Engineer: How does a nanobody grip a site where greasy side chains sit among hydroxyls and exposed backbone? The target is a cupin domain-containing protein.

Target sequence: MIKIEEMSEGPLVKDLKALAEFAQDAIVSKVFLDRPAVNMTLFCMSRGQSLSEHTASKPAAIHVLQGRGVIHLGEEKYDATAGTWVYMPKDQRHAIDAAEDMVFLLTLFKQG

Starting nanobody: EVQLVESGGGLVQAGGSLRLSCVASGIDIGSSYLAWYRQPPGNERDWVATIYKDDISYADSVKGRFTVSRDNAKNTLYLQMNSLEPEDTATYYCWDIFDGIWGQGTLVTVSS

The two are predicted to dock like this:
Amino acid sequence: MIKIEEMSEGPLVKDLKALAEFAQDAIVSKVFLDRPAVNMTLFCMSRGQSLSEHTASKPAAIHVLQGRGVIHLGEEKYDATAGTWVYMPKDQRHAIDAAEDMVFLLTLFKQG
Amino acid sequence: EVQLVESGGGLVQAGGSLRLSCVASGIDIGSSYLAWYRQPPGNERDWVATIYKDDISYADSVKGRFTVSRDNAKNTLYLQMNSLEPEDTATYYCWDIFDGIWGQGTLVTVSS
Repeated sequence: MIKIEEMSEGPLVKDLKALAEFAQDAIVSKVFLDRPAVNMTLFCMSRGQSLSEHTASKPAAIHVLQGRGVIHLGEEKYDATAGTWVYMPKDQRHAIDAAEDMVFLLTLFKQG
Repeated sequence: EVQLVESGGGLVQAGGSLRLSCVASGIDIGSSYLAWYRQPPGNERDWVATIYKDDISYADSVKGRFTVSRDNAKNTLYLQMNSLEPEDTATYYCWDIFDGIWGQGTLVTVSS
């Protein structure tokens, strides 16, 4: 069961390796931080899964922690591996295909 | 602007049923990554269920009793809750994962 630290304004330390979980032929997402300025979610996409093209109402960053896939930004596509970091402004069209079991961190910037 | 508005909460006896609604604006729920969470009194928010495209997953504590569905024409996400137990007492929230937006919540109280 995933718990969100809604009532805390203090520092937070998390072991993302321990938080990561995969489900067969599925995407698992876990919100581990939600504060007024920022939301952070860990995504674990099993090989072959896709997040279809969409936009977000907030600027965001994707940081690939493990595995490999393809990140689409509008009409452009980019190979993504551990260490790949992407900034997306508000309303940027994007999609993600997991070529391997893939872990990435999604950060949403809620203020600005 | 993305908004989510929950409704349908109330007081129900153990063993009873309720259907919660989450009406969305500013997004298309058919292509969105949405979830139900609940916050028991004095506790943090716990994951209940997630829907993305045709993939629906449930927390073990609600499997077989709760059902997620949506009506794309009404842009509304539903949570059908059956066989309710006092432990299901909580404020229920819908959550837009891509946009990092919570609804305001709807209170469900299950009396023994």

Analyst: It has to cover nonpolar surface without stranding polar groups. All structures and binding effects here come from computation, not experiment. Numbering runs sequentially along each chain. Each step alters the baseline, the best design so far. Swapped residues are the binder's, and the partners they touch are the target's.

Engineer: Tyr33 in CDR1 packs against Ile27, Phe43 and Leu51 and hydrogen-bonds to Ser29. Assume Tyr33→Arg. Is binding predicted to drop?

Analyst: Yes, it is predicted to drop, and no reliable pose emerges. A charge probably suits this greasy patch poorly.

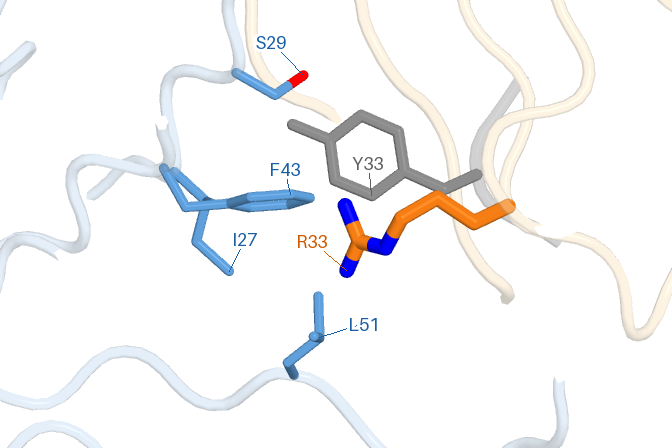
Tyr33→Arg near target Ile27, Ser29, Phe43 and Leu51, with the old side chain gray, the new orange and target residues blue. Dashes in these pictures mark polar contacts in a single prediction; the description keeps to bonds found in a majority of the models.

Engineer: In CDR3, Phe98 rests on Leu51 and His54, and Asp99 hydrogen-bonds to target Ser57. Statement: Phe98→Met with Asp99→His would impair recognition. True?

Analyst: True, predicted recognition suffers badly. The pose is uncertain, so neither swap can be singled out.

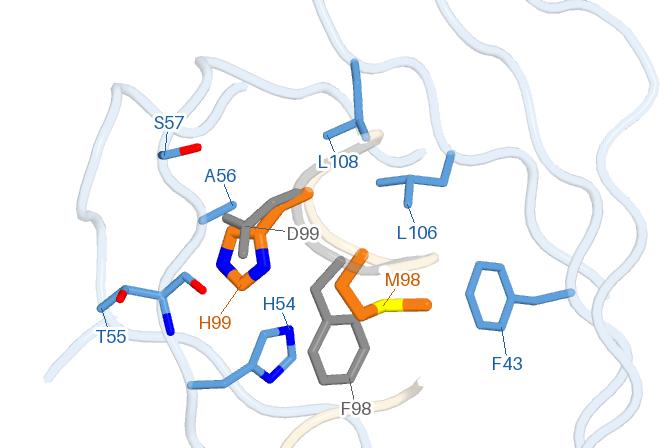
Phe98→Met and Asp99→His, laid onto the earlier pose, near target Phe43, His54 and Ser57.

Engineer: Choose a label for Tyr33→Phe with Asp99→Asn, at the greasy patch and target Ser57 respectively: beneficial, detrimental or neutral.

Analyst: Detrimental, by prediction. Phe33 keeps the packing without the Ser29 bond, while Asn99 holds Ser57's side chain but loses its backbone. Either loss could matter.

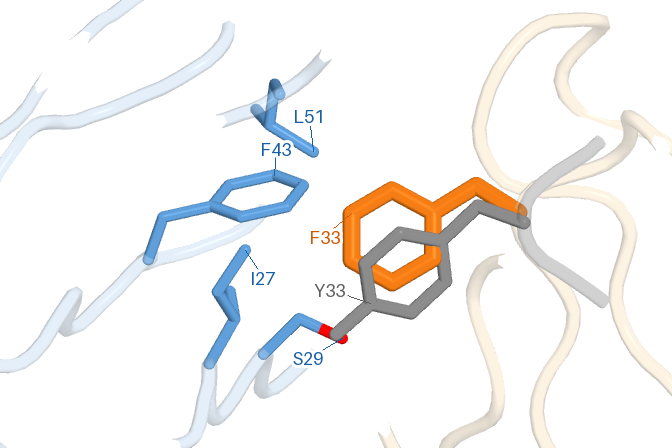
Tyr33→Phe beside target Ile27, Ser29, Phe43 and Leu51.

Engineer: Tyr52 in CDR2 touches Ile27, Leu51 and target Ser52's backbone; Ile97 in CDR3 touches Phe43. Is Tyr52→Ser with Ile97→Phe a downgrade?

Analyst: No, a predicted lateral move. The pose shifts, position 52 loses steady contact, and Phe97 spreads over Ser29, Thr41 and Phe43, perhaps compensating.

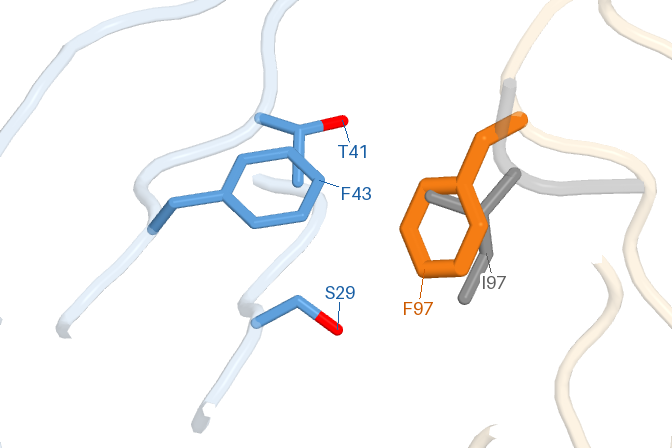
Ile97→Phe beside target Ser29, Thr41 and Phe43.

Engineer: The binder's own Ser57, in CDR2, has no steady partner. Assume Ser57→Ala, plus Tyr33→Phe on the greasy patch. Is binding predicted to drop?

Analyst: No, it is predicted to rise sharply, and both swaps enter the baseline. Phe33 packs on Ile27, Ser29, Phe43 and Leu51, Ala57 grazes Ala23, Ala26 and Val28, and binder Trp47 gains Val28 and Lys30. Shedding hydroxyls may allow closer seating, but neither swap is tested alone.

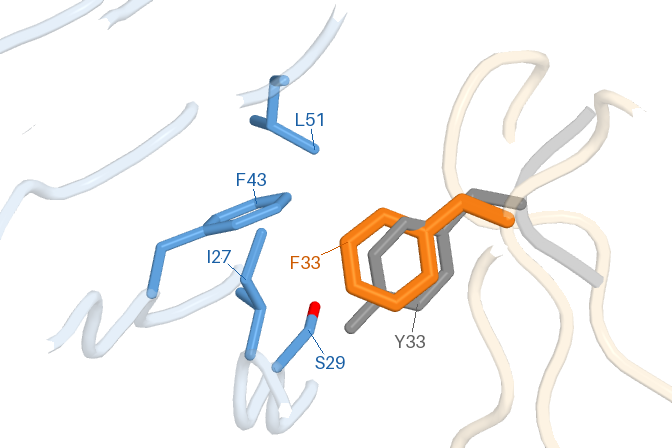
Tyr33→Phe against target Ile27, Ser29, Phe43 and Leu51.

Engineer: Ile56 in CDR2 brushes Ala26, and Asp99 bonds to target Ser57 and Lys58. Statement: Ile56→Leu with Asp99→Thr would impair recognition. True?

Analyst: True, severely in the prediction, with no dependable pose. Every replacement of Asp99 accompanies a loss, hinting that its carboxylate matters, though each has a companion swap.

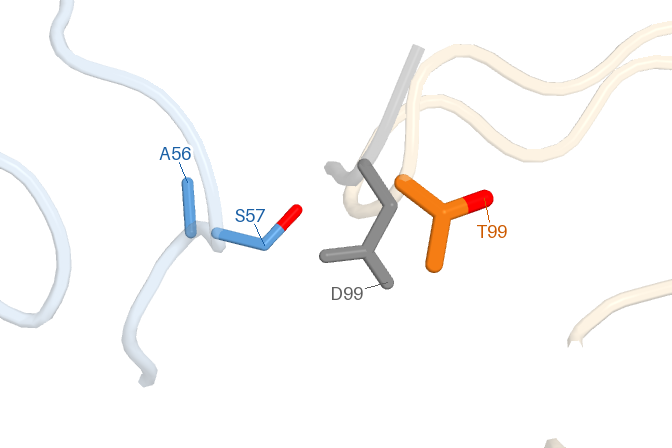
Asp99→Thr near target Ala56 and Ser57.

Engineer: Tyr52 now touches Leu51 and target Ser52's backbone, and Ile97 still touches Phe43. Which label fits Tyr52→Ser with Ile97→Tyr?

Analyst: The prediction says detrimental. Tyr97 hydrogen-bonds to Ser29 and packs on Val31, Thr41 and Phe43, but position 52 disengages and binder Lys53 and Asp55 lose contacts. The CDR2 losses may outweigh the gain.

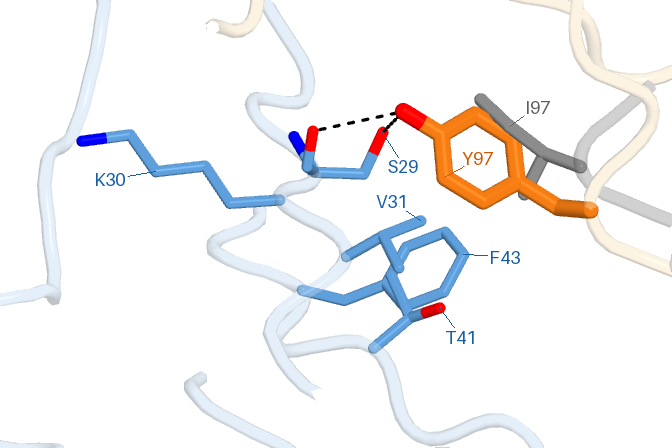
Ile97→Tyr beside target Ser29, Val31, Thr41 and Phe43.

Engineer: Asp55 in CDR2 lies against Asp25 and Ala26. Is Asp55→Arg a downgrade when paired with Ile97→Leu, next to Phe43?

Analyst: No, predicted binding is about level. Arg55 bonds to Asp25's backbone and Leu97 adds Leu106, while binder Arg45 loses its salt bridge to Glu6. These may cancel.

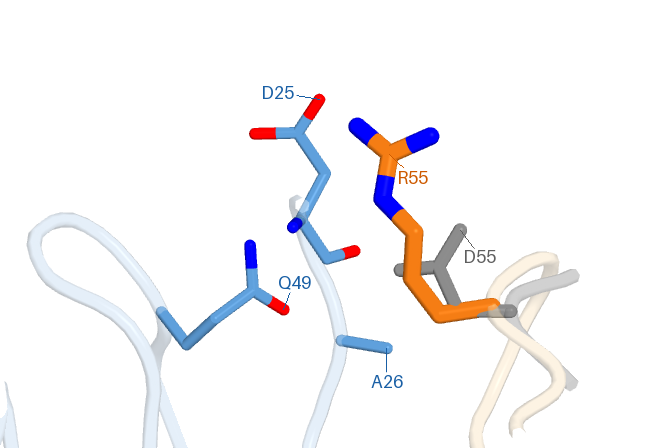
Asp55→Arg near target Asp25, Ala26 and Gln49.

Engineer: Assume Tyr52→Arg, beside Leu51, with Ile97→Tyr, beside Phe43. Is binding predicted to drop?

Analyst: Yes, it is predicted to plunge. Tyr97 again bonds to Ser29, and Arg52 touches Leu51 and Ser50's backbone. Only position 52 differs from the milder Ser/Tyr pairing, so arginine's length or charge seems costly here.

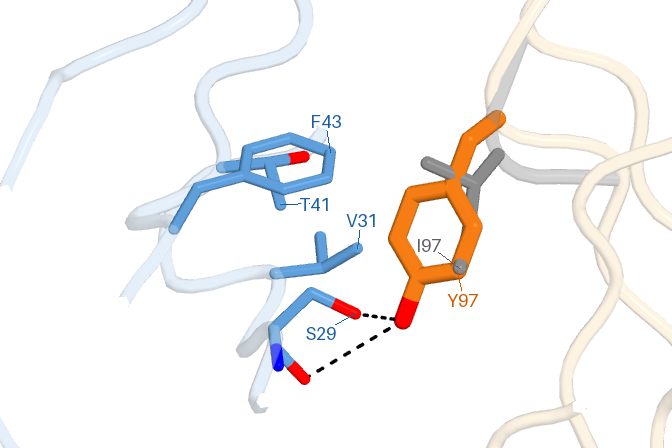
Ile97→Tyr near target Ser29, Val31, Thr41 and Phe43.

Engineer: Phe33 covers the greasy patch and shares Leu51 with Tyr52. Statement: Phe33→Tyr with Tyr52→Arg would impair recognition. True?

Analyst: True, the predicted loss is large. Tyr33 leaves Ile27 and Phe43 for His54 and target Ser52, while Arg52 reaches Ile27, Gln49 and Ser50. Arginine is again suspect, despite its hydrogen bonds.

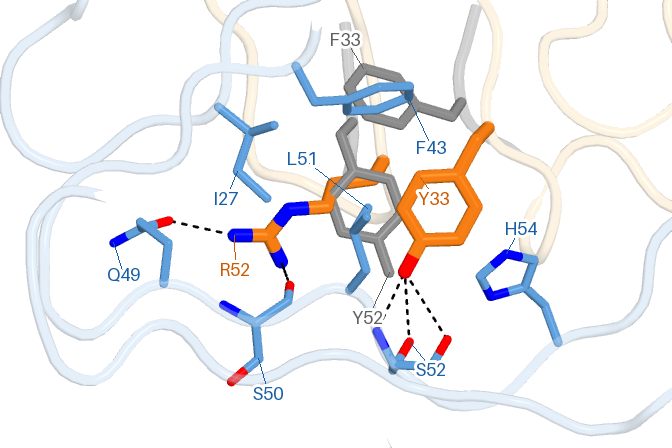
Phe33→Tyr and Tyr52→Arg among target Ile27, Phe43, Gln49, Ser50, Leu51, Ser52 and His54.

Engineer: Asp55 touches Asp25 and Ala26; Phe98 touches Leu51 and His54. How would you label Asp55→Ile with Phe98→His?

Analyst: Strongly detrimental, as computed. Ile55 keeps only Ala26, and His98 bonds to His54 but abandons Leu51. Lost nonpolar packing is a plausible contributor.

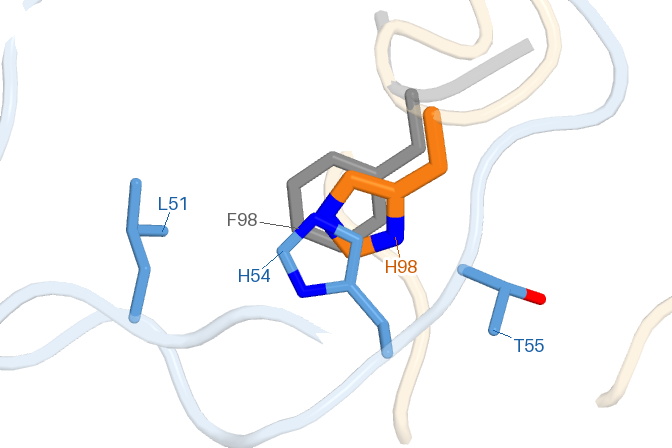
Phe98→His near target Leu51, His54 and Thr55.

Engineer: Thr50 in CDR2 skims Ile27 and Ser29. Is Thr50→Ile a downgrade together with Asp55→Glu, beside Asp25 and Ala26?

Analyst: Yes, a steep predicted downgrade. Ile50 packs on Val28 and Ser29, and Glu55 keeps both partners. Binder Arg45 loses its salt bridge, but that also happens in a neutral step, so the contacts leave this unexplained.

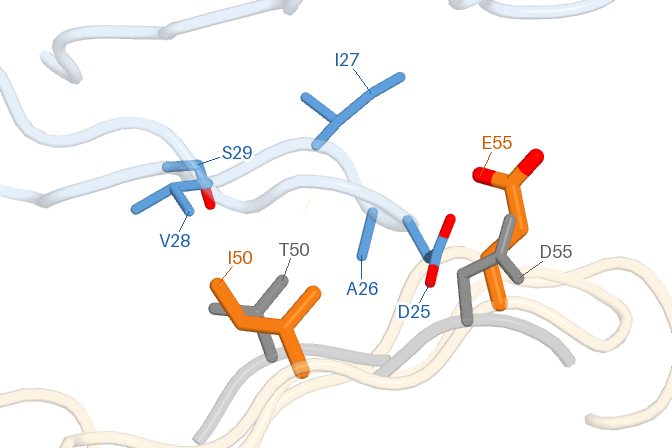
Thr50→Ile and Asp55→Glu along target Asp25 through Ser29.

Engineer: Assume Tyr52→Asn alone, replacing the ring that touches Leu51 and target Ser52's backbone. Is binding predicted to drop?

Analyst: No, it is predicted to rise, so Asn52 joins the baseline. It packs on Ile27 and bonds to Gln49 and Ser50's backbone, while binder Phe33 trades Ile27 and Phe43 for His54. Arginine can reach the same partners, so the amide's advantage may be its compactness and neutrality.

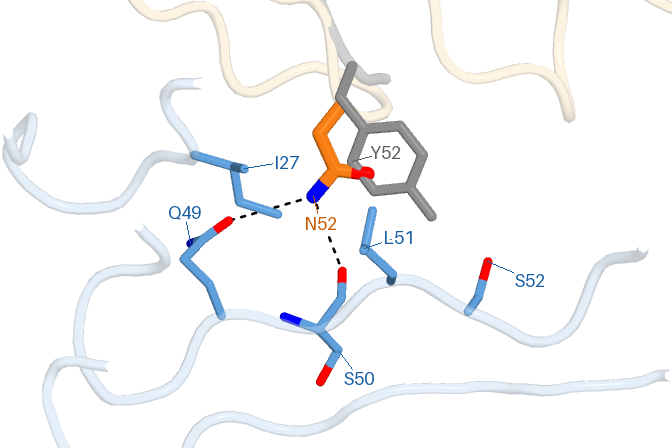
Tyr52→Asn among target Ile27, Gln49, Ser50, Leu51 and Ser52.

Engineer: Ile101 in CDR3 only grazes target Lys58. Statement: Ile101→Asn would impair recognition. True?

Analyst: True, predicted recognition falls sharply. Asn101 finds no steady partner, and contacts rearrange elsewhere, with binder Phe98 losing Ala56. So small a local change hardly explains the drop.

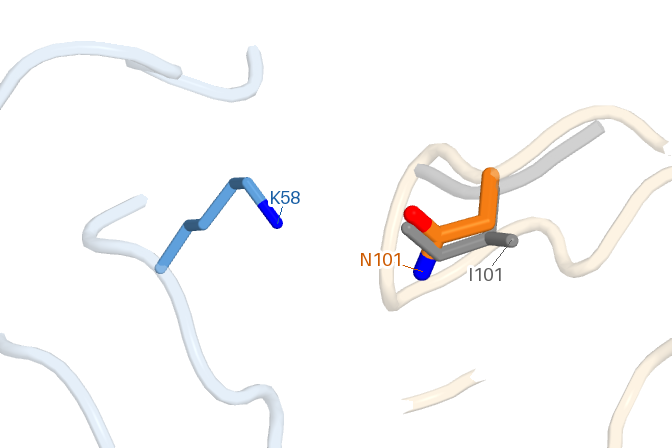
Ile101→Asn near target Lys58.

Engineer: Asp55 now skims Asp25, Ala26 and Gln49, and Gly100 in CDR3 skims Leu108 and Lys110. Choose a label for Asp55→Asn with Gly100→Gln.

Analyst: Heavily detrimental in the model. Yet Asn55 bonds to Gln49 and Asp25's backbone, and Gln100 bonds to Asn39 and packs on Leu108. Losing glycine might strain the loop, but the contacts do not show that.

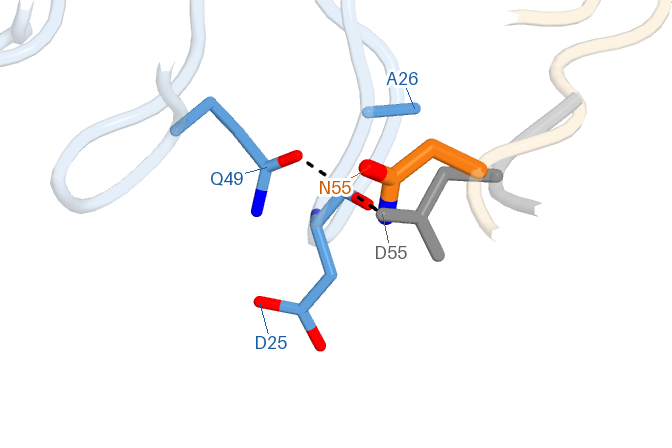
Asp55→Asn near target Asp25, Ala26 and Gln49.

Engineer: Ile97 packs on Phe43, and Ile101 grazes target Lys58. Should Ile97→Gln with Ile101→Asn count as a downgrade?

Analyst: No, a predicted upgrade, and both swaps carry forward. Gln97 keeps Phe43 and hydrogen-bonds to Ser29 and Thr41, Asn101 just grazes Lys58, and binder Phe33 regains Ile27 and Phe43. Since Asn101 alone fares badly, Gln97 earns the credit in this pairing, probably by satisfying hydroxyls beside the greasy patch.

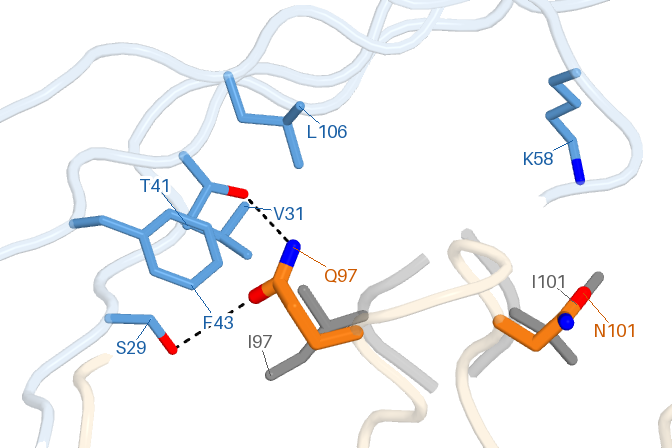
Ile97→Gln and Ile101→Asn near target Ser29, Thr41, Phe43 and Lys58.

Engineer: Assume Asp55→Tyr, beside Ala26, with Gln97→Gly, where Ser29, Thr41 and Phe43 are the partners. Is binding predicted to drop?

Analyst: Yes, predicted to drop steeply. Tyr55 covers Asp25, Ala26 and Gln49, but Gly97 only brushes Phe43 and Leu106. Losing glutamine's bonds and packing is the likely cost, though tyrosine may contribute.

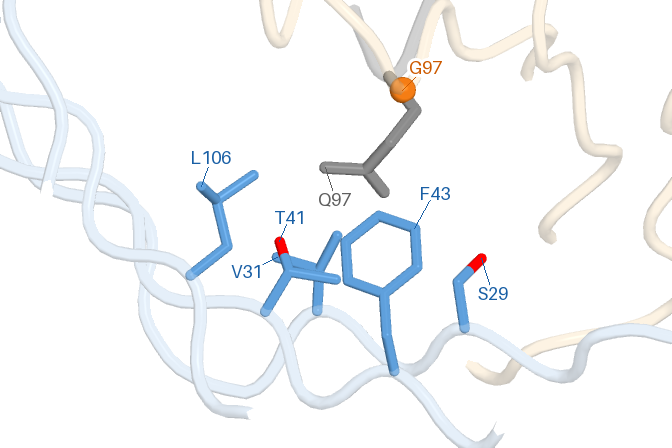
Gln97→Gly near target Ser29, Thr41 and Phe43.

Engineer: Thr50 skims Ile27, Val28 and Ser29, and Tyr58 in CDR2 skims Glu21. Statement: Thr50→Val with Tyr58→Lys would impair recognition. True?

Analyst: Not true; predicted recognition holds steady, as does the baseline. Val50 stays in light contact and the new lysine finds no lasting partner. Apparently little is at stake in either swap.

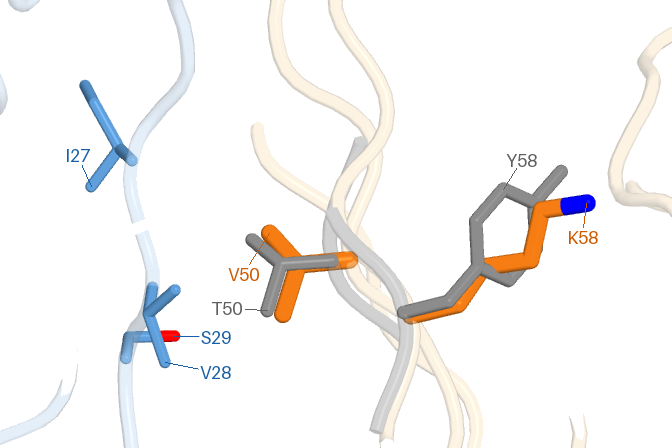
Thr50→Val beside target Ile27, Val28 and Ser29.

Engineer: Phe33 covers Ile27, Ser29, Phe43 and Leu51, and Phe98 covers Leu51 and His54. Which label fits Phe33→Leu with Phe98→Leu?

Analyst: Neutral by prediction, so the phenylalanines stay. The leucines keep all those partners except Ser29, which exchanges its bond with binder Gln97 for bonds with binder Trp47 and Thr50. Nonpolar bulk seems to matter more than aromaticity.

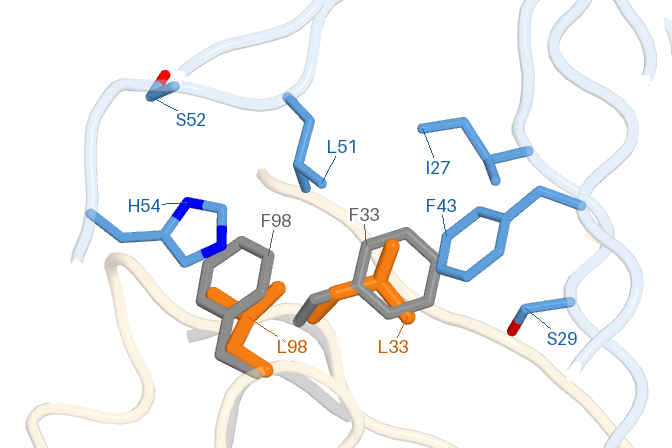
Phe33→Leu and Phe98→Leu against target Ile27, Phe43, Leu51 and His54.

Engineer: Which design is best overall, and what does this target want?

Analyst: The best carries Tyr33→Phe, Tyr52→Asn, Ser57→Ala, Ile97→Gln and Ile101→Asn. It has a confidently modelled interface and is predicted to bind far better than the start.

Final nanobody: EVQLVESGGGLVQAGGSLRLSCVASGIDIGSSFLAWYRQPPGNERDWVATINKDDIAYADSVKGRFTVSRDNAKNTLYLQMNSLEPEDTATYYCWDQFDGNWGQGTLVTVSS

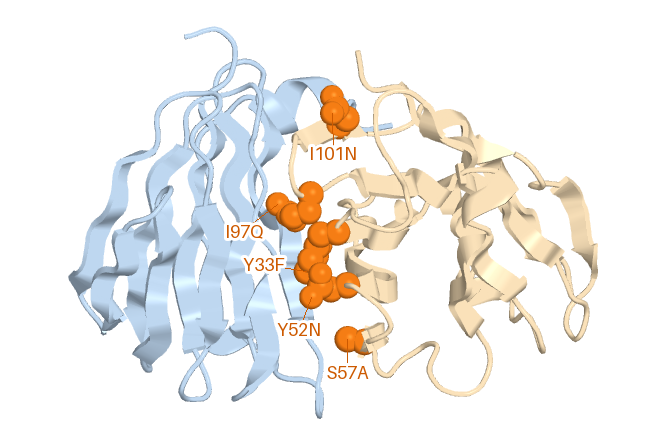
The final complex, with the target pale blue, the binder pale orange and side chains that differ from the start as orange spheres.

Analyst: The predictions favor a nonpolar core with compact polar partners around it. Binder positions 33 and 98 suit phenylalanine or leucine, covering target Ile27, Phe43, Leu51 and His54. Gln97 serves the hydroxyls of target Ser29 and Thr41, Asn52 meets target Ser50's backbone, and Asp99 engages target Ser57 and Lys58. Alanine at binder position 57 is favored alongside Phe33. The binder's untested Tyr37, Trp47, Trp95 and Trp102 add contacts around target Val28 to Val31, Asp34 and Asn39.

The predictions disfavor arginine at binder position 33 or 52, and Asn101 without Gln97. On weaker evidence from paired swaps, they also discourage replacing Asp99 or Gly100, putting histidine at 98 or stripping 97 to glycine. Extra hydrogen bonds alone do not ensure better predicted binding.